The target is a DUF4250 domain-containing protein from a Bacteroidales bacterium.

Target sequence: MKTKDDAYAAFERLMNEKEIFRDETLSFEDICAEAGADPEELEKRLIAELGYRGEELVSAYRRIEKVP

Starting antibody Fv, numbered sequentially along each chain: VH: EVKLVESGGGLVQPGGSLKLSCAASGITFSSYDMSWVRQTPEKRLEWVAYINSDSSKIYYPDTVKGRFTISRDNAKNSLYLQMSSLRSEDTAMYYCARMAKNKYFGSGMLVWGAGTTVTVSS VL: DIQMTQSPSSLSASLGGKVTITCKASQDISNYLAWYQHKPGKGPRLLIQYTSILRPDIPSRFTGSGSGRDYSFSISNLEPEDIAIYYCLQYNSLYTFGGGTQLEIK

Predicted structure:
């Protein structure tokens, strides 16, 4: 398991750089597994930092239109 | 819960100095960029200072450059604004704001304090 | 330096109605635009980020749209608690707020 800061950073790279959210077959828990993150701990941090529950955040990312 | 608490406001004469503080809790403070934003008596919002997490990048608008200094003490979870050469137009409610660290959810001011009042008057 | 022109400076509307506020940037800001609500005695509240993305706790009657230099914010089904000052913020290059819009409910 990565530390809490390392896991958060890995999750953000997957979301923002790799755009893993575009794979609609992956749940929040699946993305956490890819990041090496505990879903419950990461979700607490996401709520504190961004104001989103995990599933809400993934859904919000998926509403961002792809730039050609 | 993220909490930002400003203090140090008060009444000061033109040309005077004042140091504002912002105490942060509920976050890993050292990970976040921070800003000061003020609301004038005319209800305009104006960004007045930015500092990144390790203090290596600091920005001011021209209206306060050379008079205001933003700083932080990550060990104390604290943000500061040293104001000098104060003018009547610096009268405002000053807010501490945590900048978001996310490409989409946002690079703007995500979490704000309740503010501290600075009055510059003779 | 990016200037933001927010219109109107004040407006009055009926309960249950709809209002629209606009912000025009002096240059392309690539959708890096947020909308804030500000009530006395509290810090501003972020409503919408990245032009149209609503914060989780904000009702869907708040909407945002736009691109390039031209952005809009709307509130439908107006409620008494919507009385506030609303601001846009560009965050493409440093930070510039619009001049604000005072909303009143008649």
């Amino acid at each position: 398991m990565k530390t809490k800061d390392d896991a958060y950073a890995a999750f953000e790279r997957l979301m923002n750089e790799k755009e893993i959210f575009r794979d609609e077959t992956l749940s929040f828990e699946d993305i956490c597994a890819e990041a090496g993150a505990d879903p419950e701990e990461l979700e607490k941090r996401l709520i504190a930092e961004l104001g989103y529950r995990g599933e809400e955040l993934v859904s919000a990312y998926r509403r961002i239109e792809k730039v050609p | 819960e993220v909490k930002l608490v400003e203090s140090g406001g008060g009444l000061v004469q033109p040309g005077g100095s004042l140091k504002l503080s912002c105490a942060a809790s509920g976050i890993t403070f050292s990970s976040y960029d921070m800003s000061w934003v003020r609301q004038t008596p005319e209800k305009r919002l104006e960004w007045v200072a930015y500092i990144n997490s390790d203090s290596s990048k600091i920005y001011y608008p021209d209206t306060v450059k050379g008079r205001f200094t933003i700083s932080r003490d990550n060990a104390k979870n604290s943000l500061y604004l040293q104001m000098s050469s104060l003018r009547s137009e610096d009268t405002a409610m000053y807010y501490c704001a945590r900048m978001a660290k996310n490409k989409y959810f946002g690079s703007g001011m995500l979490v704000w304090g309740a503010g501290t009042t600075v009055t510059v008057s003779s | 330096d990016i200037q933001m022109t927010q219109s109107p400076s004040s407006l009055s509307a009926s309960l249950g109605g709809k209002v629209t506020i606009t912000c025009k940037a002096s240059q392309d800001i690539s959708n890096y635009l947020a909308w804030y609500q500000h009530k006395p005695g509290k810090g501003p509240r972020l409503l919408i980020q990245y032009t149209s993305i609503l914060r989780p706790d904000i009702p869907s009657r708040f909407t945002g749209s736009g691109s390039g230099r031209d952005y809009s914010f709307s509130i439908s089904n107006l409620e008494p608690e919507d009385i506030a000052i609303y601001y846009c913020l560009q965050y493409n290059s440093l930070y510039t707020f619009g001049g604000g819009t005072q909303l009143e409910i008649k």

All structures and binding outcomes described here come from computational prediction rather than experiment.

The first mutant pairs heavy-chain Asn102Asp with light-chain Leu54Ser. In the parent, which is the best design so far, Asn102 in CDR-H3 hydrogen-bonds to target Tyr61, while Leu54 in CDR-L2 only grazes target Tyr52. Predicted affinity is lower, and the parent stays. The mutant has no reliable pose to inspect, but a negative charge near target Glu12 may be unwelcome.

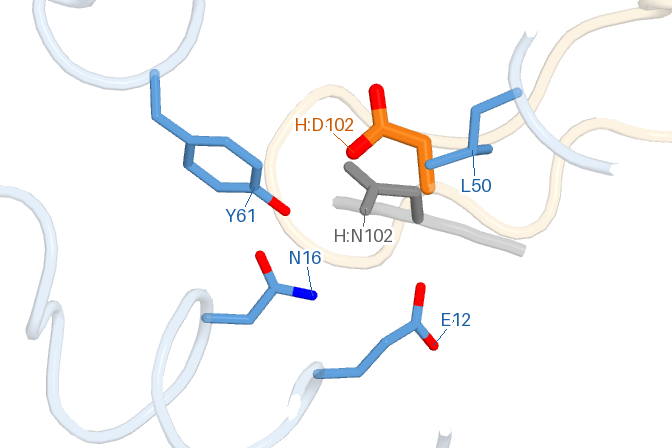
Heavy-chain Asn102Asp overlaid on the parent's pose near Glu12, Asn16, Leu50 and Tyr61, with the old side chain gray, the new one orange and target residues blue. Here and below, any dashes link polar atoms that lie close in one sampled model; the text follows the consensus of the predictions, so the two can differ.

Light-chain Arg55Lys and Pro56Asp alter neighbors in CDR-L2. Arg55 hydrogen-bonds to the backbone of target Leu50 and rests on target Tyr52, and Pro56 lies against target Tyr52 and Glu56. The pair lowers predicted affinity. With no dependable pose, the cause is uncertain, though aspartate would put a like charge beside that glutamate.

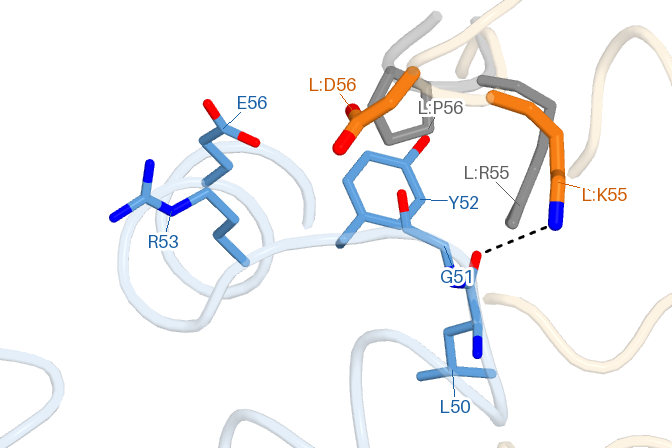
Light-chain Arg55Lys and Pro56Asp with target Leu50, Gly51, Tyr52 and Glu56.

Heavy-chain Tyr32Leu, Asn102Gln and Tyr104Asp come together. Tyr32 in CDR-H1 packs against and hydrogen-bonds to target Glu49, Asn102 bonds to target Tyr61, and Tyr104 in CDR-H3 leans on target Tyr61 and Ile64. Predicted affinity falls, and the binding mode is unresolved. Aspartate seems a poor substitute for a ring lying on nonpolar side chains, although any of the three mutations could contribute.

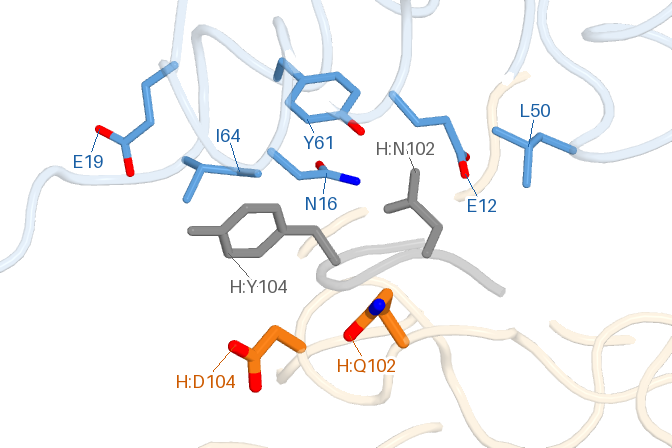
Heavy-chain Asn102Gln and Tyr104Asp on the parent's pose near target Glu12, Tyr61 and Ile64.

Heavy-chain Tyr104Asn and Phe105Trp change adjacent aromatics. Both cover target Tyr61 and Ile64, and Phe105 also reaches target Tyr52, Leu57 and Ala60. This mutant has lower predicted affinity and cannot be placed with confidence. Asparagine offers less packing surface, and tryptophan may be too bulky for this largely hydrophobic patch.

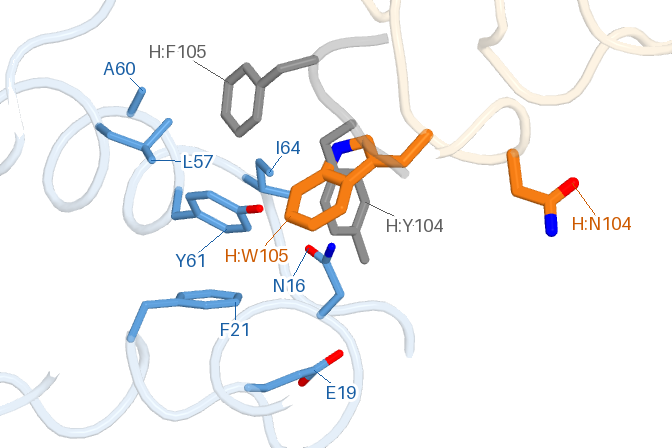
Heavy-chain Tyr104Asn and Phe105Trp on the parent's pose near target Leu57, Ala60, Tyr61 and Ile64.

At the same positions, over target Tyr61 and Ile64, the next mutant carries heavy-chain Tyr104Phe and Phe105Lys. Its predicted affinity is lower. No trustworthy pose emerges, but burying a lysine among nonpolar residues is a plausible cost, and the missing tyrosine hydroxyl may add to it.

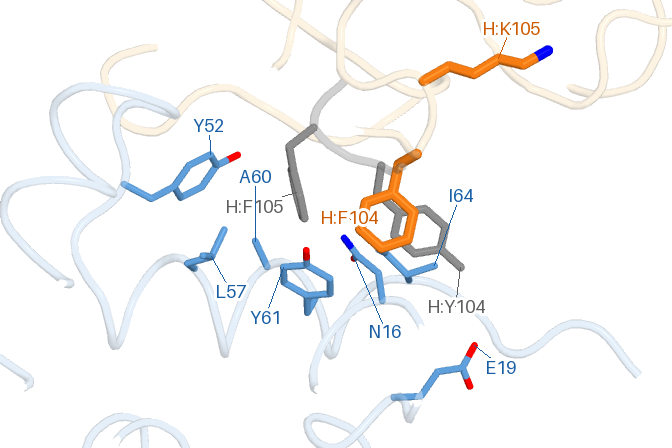
Heavy-chain Tyr104Phe and Phe105Lys on the parent's pose near target Tyr52, Leu57, Tyr61 and Ile64.

Heavy-chain Tyr104Arg replaces the ring on target Tyr61 and Ile64, while light-chain Arg55Ile replaces the hydrogen-bond donor to the backbone of target Leu50. Affinity is predicted to be lower, and the pose is uncertain. A flexible, charged arginine may cover the patch less well than tyrosine, and isoleucine's side chain cannot donate a hydrogen bond.

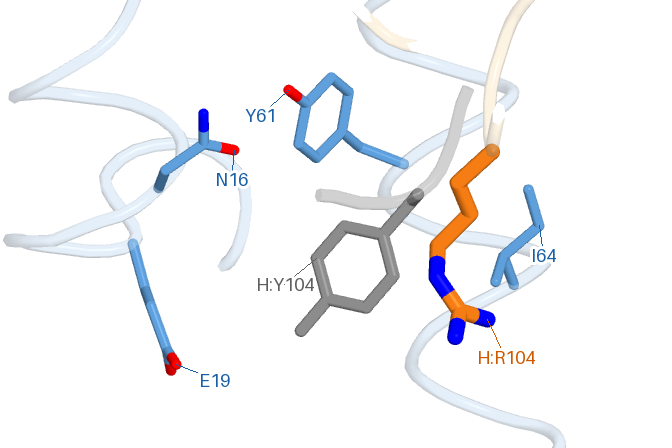
Heavy-chain Tyr104Arg with target Asn16, Glu19, Tyr61 and Ile64.

Heavy-chain Leu110Asn and light-chain Arg55Gln both concern target Leu50: Leu110 in CDR-H3 packs against it, and Arg55 bonds to its backbone. The result is lower predicted affinity, without a convincing pose. Trading a leucine-to-leucine contact for a polar amide probably sacrifices hydrophobic burial.

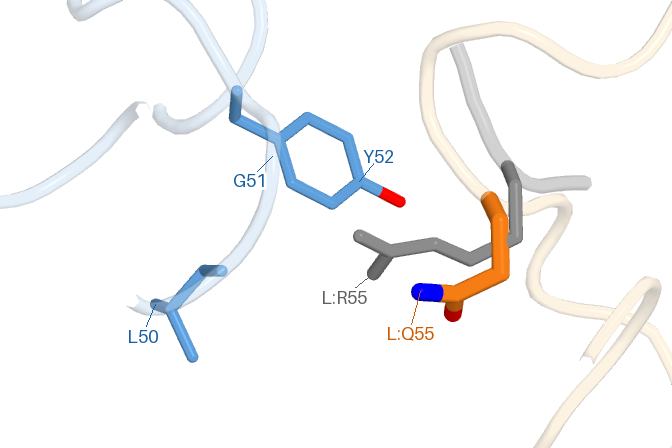
Light-chain Arg55Gln on the parent's pose near target Leu50, Gly51 and Tyr52.

Light-chain Tyr50Trp, Arg55Trp and Pro56Arg all fall in CDR-L2. Tyr50 brushes target Ile64, Arg55 engages target Leu50 and Tyr52, and Pro56 meets target Tyr52 and Glu56. Predicted affinity comes out lower, so the starting design remains the parent. The complex is poorly defined, and so much added bulk may crowd the target loop around Tyr52.

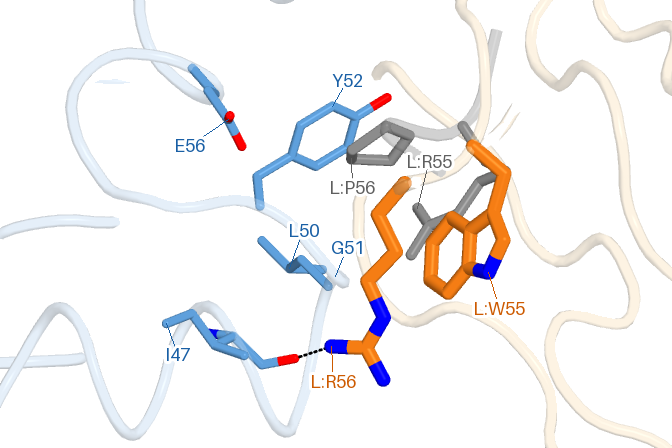
Light-chain Arg55Trp and Pro56Arg with target Leu50, Gly51, Tyr52 and Glu56.

Heavy-chain Tyr32Gly removes the ring that contacts target Glu49, and heavy-chain Ala100Ser changes a CDR-H3 residue with no consistent target contact. Predicted affinity is higher, and both mutations pass into the new parent.

Gly32 has no stable contact, and Ser100 only skims target Glu49 and Leu50. Heavy-chain Ser31 now hydrogen-bonds to target Glu49, while heavy-chain Arg98 loses its bond to that residue's backbone. Light-chain Ile53 gains packing on target Arg63, and light-chain Arg55 adds a bond to the backbone of target Gly51. Removing the ring may let the surfaces settle together differently, but the two mutations cannot be credited separately.

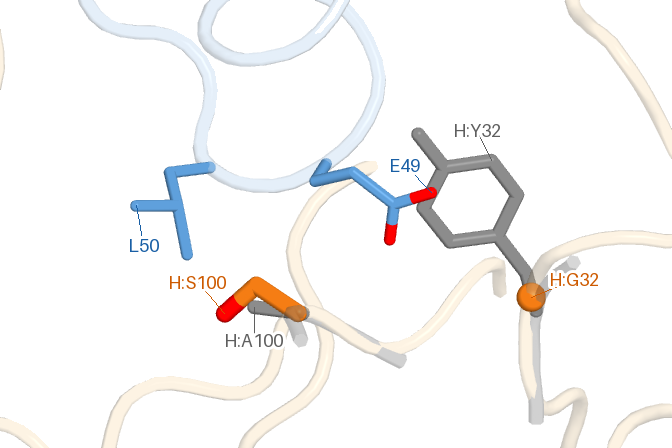
Heavy-chain Tyr32Gly and Ala100Ser near target Glu49 and Leu50, with the earlier binder overlaid on the new pose.

Heavy-chain Tyr104Phe, Phe105Lys and Leu110Asn are combined on this parent. Tyr104 now hydrogen-bonds to target Glu19 and the backbone of target Asn16, and packs against target Phe21, Tyr61 and Ile64. Phe105 covers target Tyr52, Ala60, Tyr61 and Ile64, and Leu110 sits on target Leu50. Predicted affinity is far lower, and the mutant is dropped. It has no credible pose, perhaps because it gives up a hydrogen-bonding hydroxyl and makes two hydrophobic positions polar.

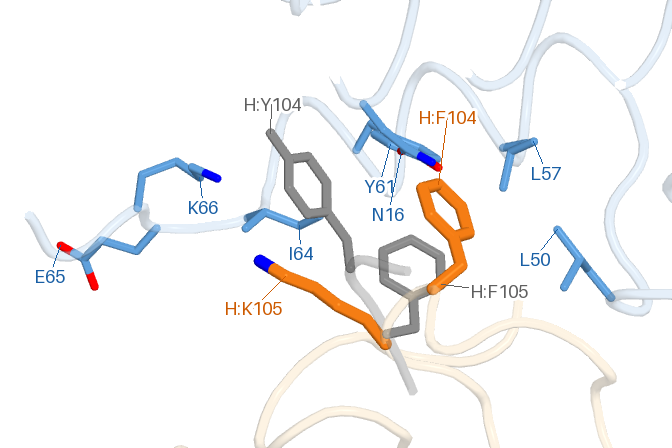
Heavy-chain Tyr104Phe and Phe105Lys on the parent's pose near target Asn16, Leu57, Tyr61 and Ile64.

Heavy-chain Ser31Asn changes the CDR-H1 residue bonded to target Glu49. Alongside it, light-chain Arg55Leu replaces a side chain that hydrogen-bonds to target Tyr52 and the backbone of target Leu50 and Gly51. Predicted affinity rises, making this mutant the parent.

Asn31 barely reaches target Arg45 and Glu49, and Leu55 packs against target Tyr52. Heavy-chain Ile27 gains contact with target Glu49, heavy-chain Leu110 meets target Gly51, and the backbone of light-chain Leu54 bonds to target Tyr52. These gains may outweigh the lost hydrogen bonds, suggesting that arginine is not indispensable at light-chain 55.

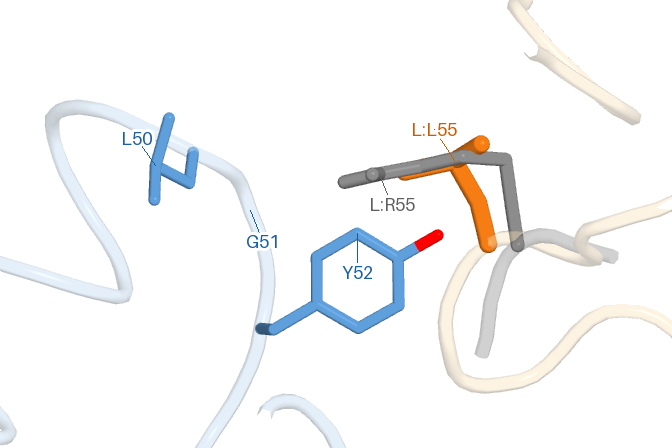
Light-chain Arg55Leu with target Leu50, Gly51 and Tyr52.

Heavy-chain Gly26Phe joins light-chain Ile53Val and Pro56Val. Gly26 in CDR-H1 grazes target Ala48, Ile53 lies on target Ile64, and Pro56 contacts target Gly51, Tyr52 and Glu56. Predicted affinity is lower, leaving the parent unchanged.

Phe26 packs against target Ala48 and Glu49, but heavy-chain Ile27 loses both contacts. Val53 bonds to target Tyr52 through its backbone as light-chain Leu54 stops doing so. Val56 touches target Gly51 and Arg53 and leaves target Tyr52 and Glu56. Much of this merely exchanges contacts, which does not clearly explain the decline.

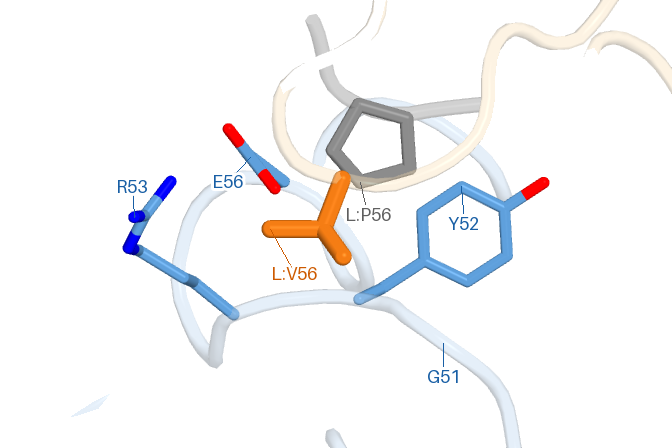
Light-chain Pro56Val with target Gly51, Tyr52, Arg53 and Glu56.

Heavy-chain Asn102Leu and Phe105Leu come with the reversion light-chain Leu55Arg. Asn102 hydrogen-bonds to target Tyr61, Phe105 covers target Leu57, Ala60, Tyr61 and Ile64, and Leu55 rests on target Tyr52. Predicted affinity is much higher, and all three mutations are carried forward.

Leu102 packs against target Glu12, Met15 and Leu50. Leu105 retains target Ala60, Tyr61 and Ile64 and adds a backbone hydrogen bond to that tyrosine, while Arg55 again bonds to the backbone of target Leu50. Heavy-chain Ser100 now packs on target Leu50, and the backbones of heavy-chain Lys101 and Lys103 bond to target Asn16, though heavy-chain Tyr104 loses packing on target Asn16 and Phe21. The likely gain is a better-seated CDR-H3, with leucine burying surface that asparagine did not, but no mutation is tested alone.

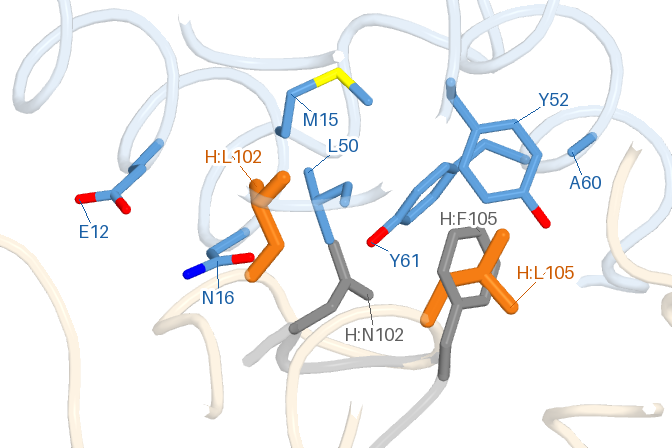
Heavy-chain Asn102Leu and Phe105Leu with target Glu12, Met15, Leu50, Ala60 and Tyr61.

Heavy-chain Tyr104Met and Leu105Val alter the residues covering target Tyr61 and Ile64. Tyr104 also hydrogen-bonds to target Glu19, and Leu105 touches target Ala60. Predicted affinity drops sharply, with no reliable pose. Both replacements are nonpolar, so hydrophobicity alone appears insufficient: methionine lacks the ring and hydroxyl, and valine has less reach.

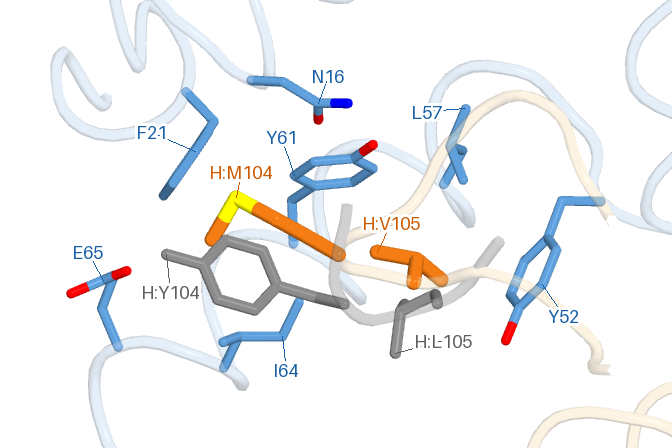
Heavy-chain Tyr104Met and Leu105Val with target Asn16, Phe21, Tyr61 and Ile64.

The next mutant carries light-chain Gln49Tyr, Arg55Ile and Pro56Trp. Framework residue Gln49 hydrogen-bonds to target Tyr52, Arg55 bonds to the backbone of target Leu50, and Pro56 lies against target Tyr52 and Glu56. Its predicted affinity is far lower.

Tyr49 keeps the hydrogen bond and adds packing, but Ile55 only brushes target Gly51, and Trp56 moves onto that glycine. The pose shifts, separating heavy-chain Ile27, Ser100 and Lys101 from target Ala48, Leu50 and Asn16, respectively. Bulk on the light chain seems to unseat the heavy chain.

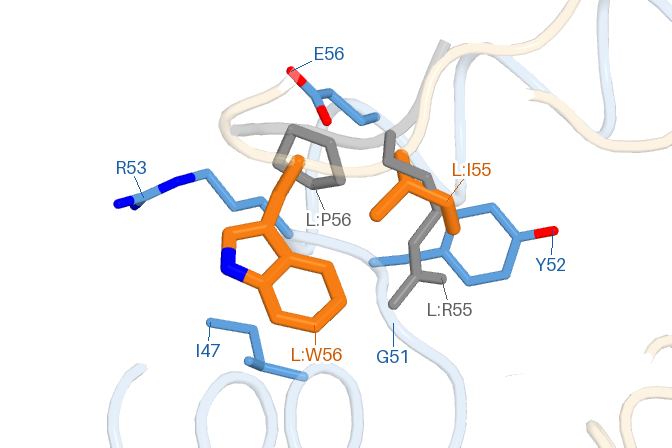
Light-chain Arg55Ile and Pro56Trp near target Gly51, Tyr52 and Glu56, with the parent overlaid on the mutant's pose.

Heavy-chain Thr28Tyr enlarges a CDR-H1 residue that skims target Asp5, Arg45 and Glu49, while heavy-chain Leu105Gly removes the side chain on target Ala60, Tyr61 and Ile64. Affinity is predicted to be much lower, and the pose is unresolved. Glycine probably leaves a hydrophobic gap and loosens the loop, though the new tyrosine may also contribute.

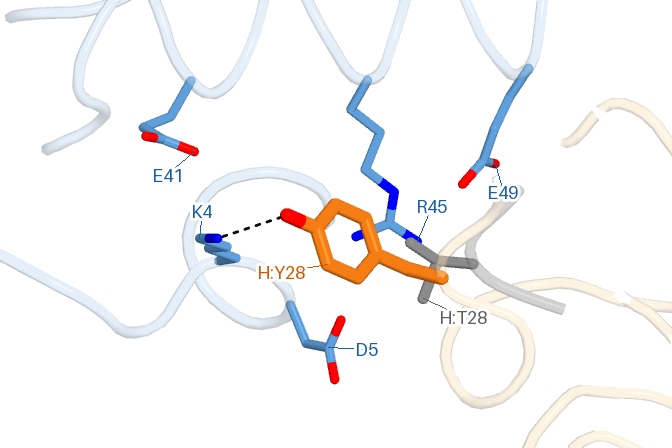
Heavy-chain Thr28Tyr with target Asp5, Arg45 and Glu49.

Heavy-chain Leu102Tyr accompanies light-chain Arg55Asn and Pro56Gly. Leu102 sits against target Glu12, Met15 and Leu50, Arg55 bonds to the backbone of target Leu50, and Pro56 contacts target Tyr52 and Glu56. The combination gives far lower predicted affinity.

Tyr102 reaches target Leu57 and Tyr61 but leaves target Met15. Asn55 only grazes target Gly51, and the Gly56 backbone bonds to target Arg53. The antibody shifts, gaining some contacts but losing heavy-chain packing on target Ala48 and the bond from heavy-chain Lys101 to target Asn16. The larger ring, the loss of the light-chain anchors, or both may displace it.

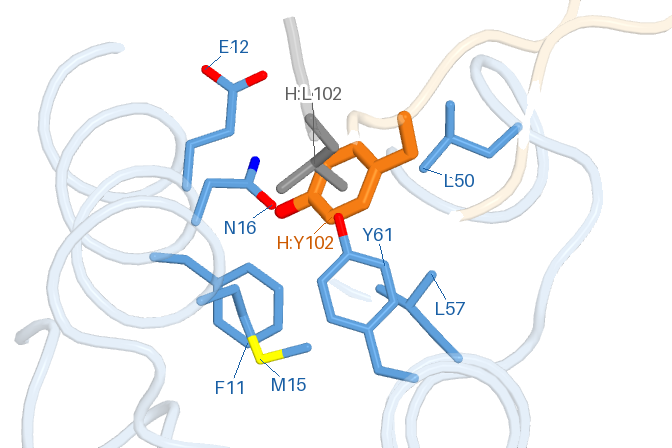
Heavy-chain Leu102Tyr with target Glu12, Met15, Leu50, Leu57 and Tyr61.

The best design overall carries heavy-chain Ser31Asn, Tyr32Gly, Ala100Ser, Asn102Leu and Phe105Leu with the original light chain. Its predicted affinity is far higher than the starting design's, and its interface is modelled with confidence.

Final sequence: VH: EVKLVESGGGLVQPGGSLKLSCAASGITFSNGDMSWVRQTPEKRLEWVAYINSDSSKIYYPDTVKGRFTISRDNAKNSLYLQMSSLRSEDTAMYYCARMSKLKYLGSGMLVWGAGTTVTVSS VL: DIQMTQSPSSLSASLGGKVTITCKASQDISNYLAWYQHKPGKGPRLLIQYTSILRPDIPSRFTGSGSGRDYSFSISNLEPEDIAIYYCLQYNSLYTFGGGTQLEIK

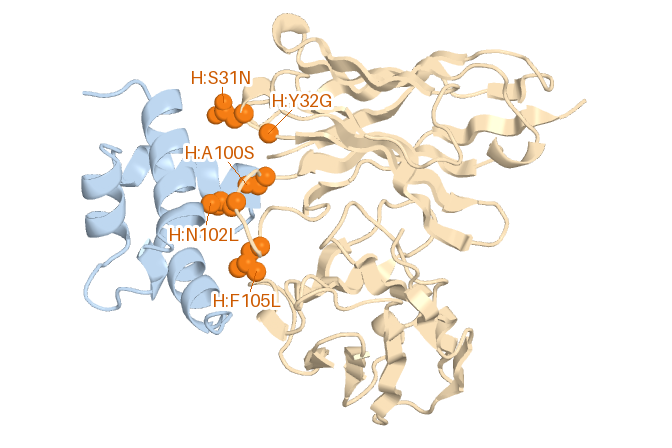
The final complex, with the target pale blue, the binder pale orange and side chains that differ from the start as orange spheres.

The predictions favor a CDR-H3 with well-fitted hydrophobic side chains: leucine at heavy-chain 102 against target Met15 and Leu50, leucine at 105 against target Ala60, Tyr61 and Ile64, and leucine at 110 on target Leu50. Heavy-chain 104 is best left as tyrosine, which combines packing with a hydrogen bond to target Glu19. The loop's backbone bonds to target Asn16 and Tyr61, and heavy-chain Arg98 forms a salt bridge with target Glu49. Small residues at heavy-chain 32 and 100 are favored as a pair.

On the light chain, the predictions favor Gln49 and Pro56 against target Tyr52, with Tyr50 and Ile53 on target Ile64. Arginine at light-chain 55 bonds to the backbone of target Leu50, although leucine there also features in an improved mutant. They disfavor charge on the hydrophobic patch, a side chain much larger or smaller than leucine or phenylalanine at heavy-chain 105, replacement of heavy-chain Tyr104 or light-chain Pro56, and extra bulk in CDR-L2. Because every mutant changes several residues, these preferences are inferred from combinations.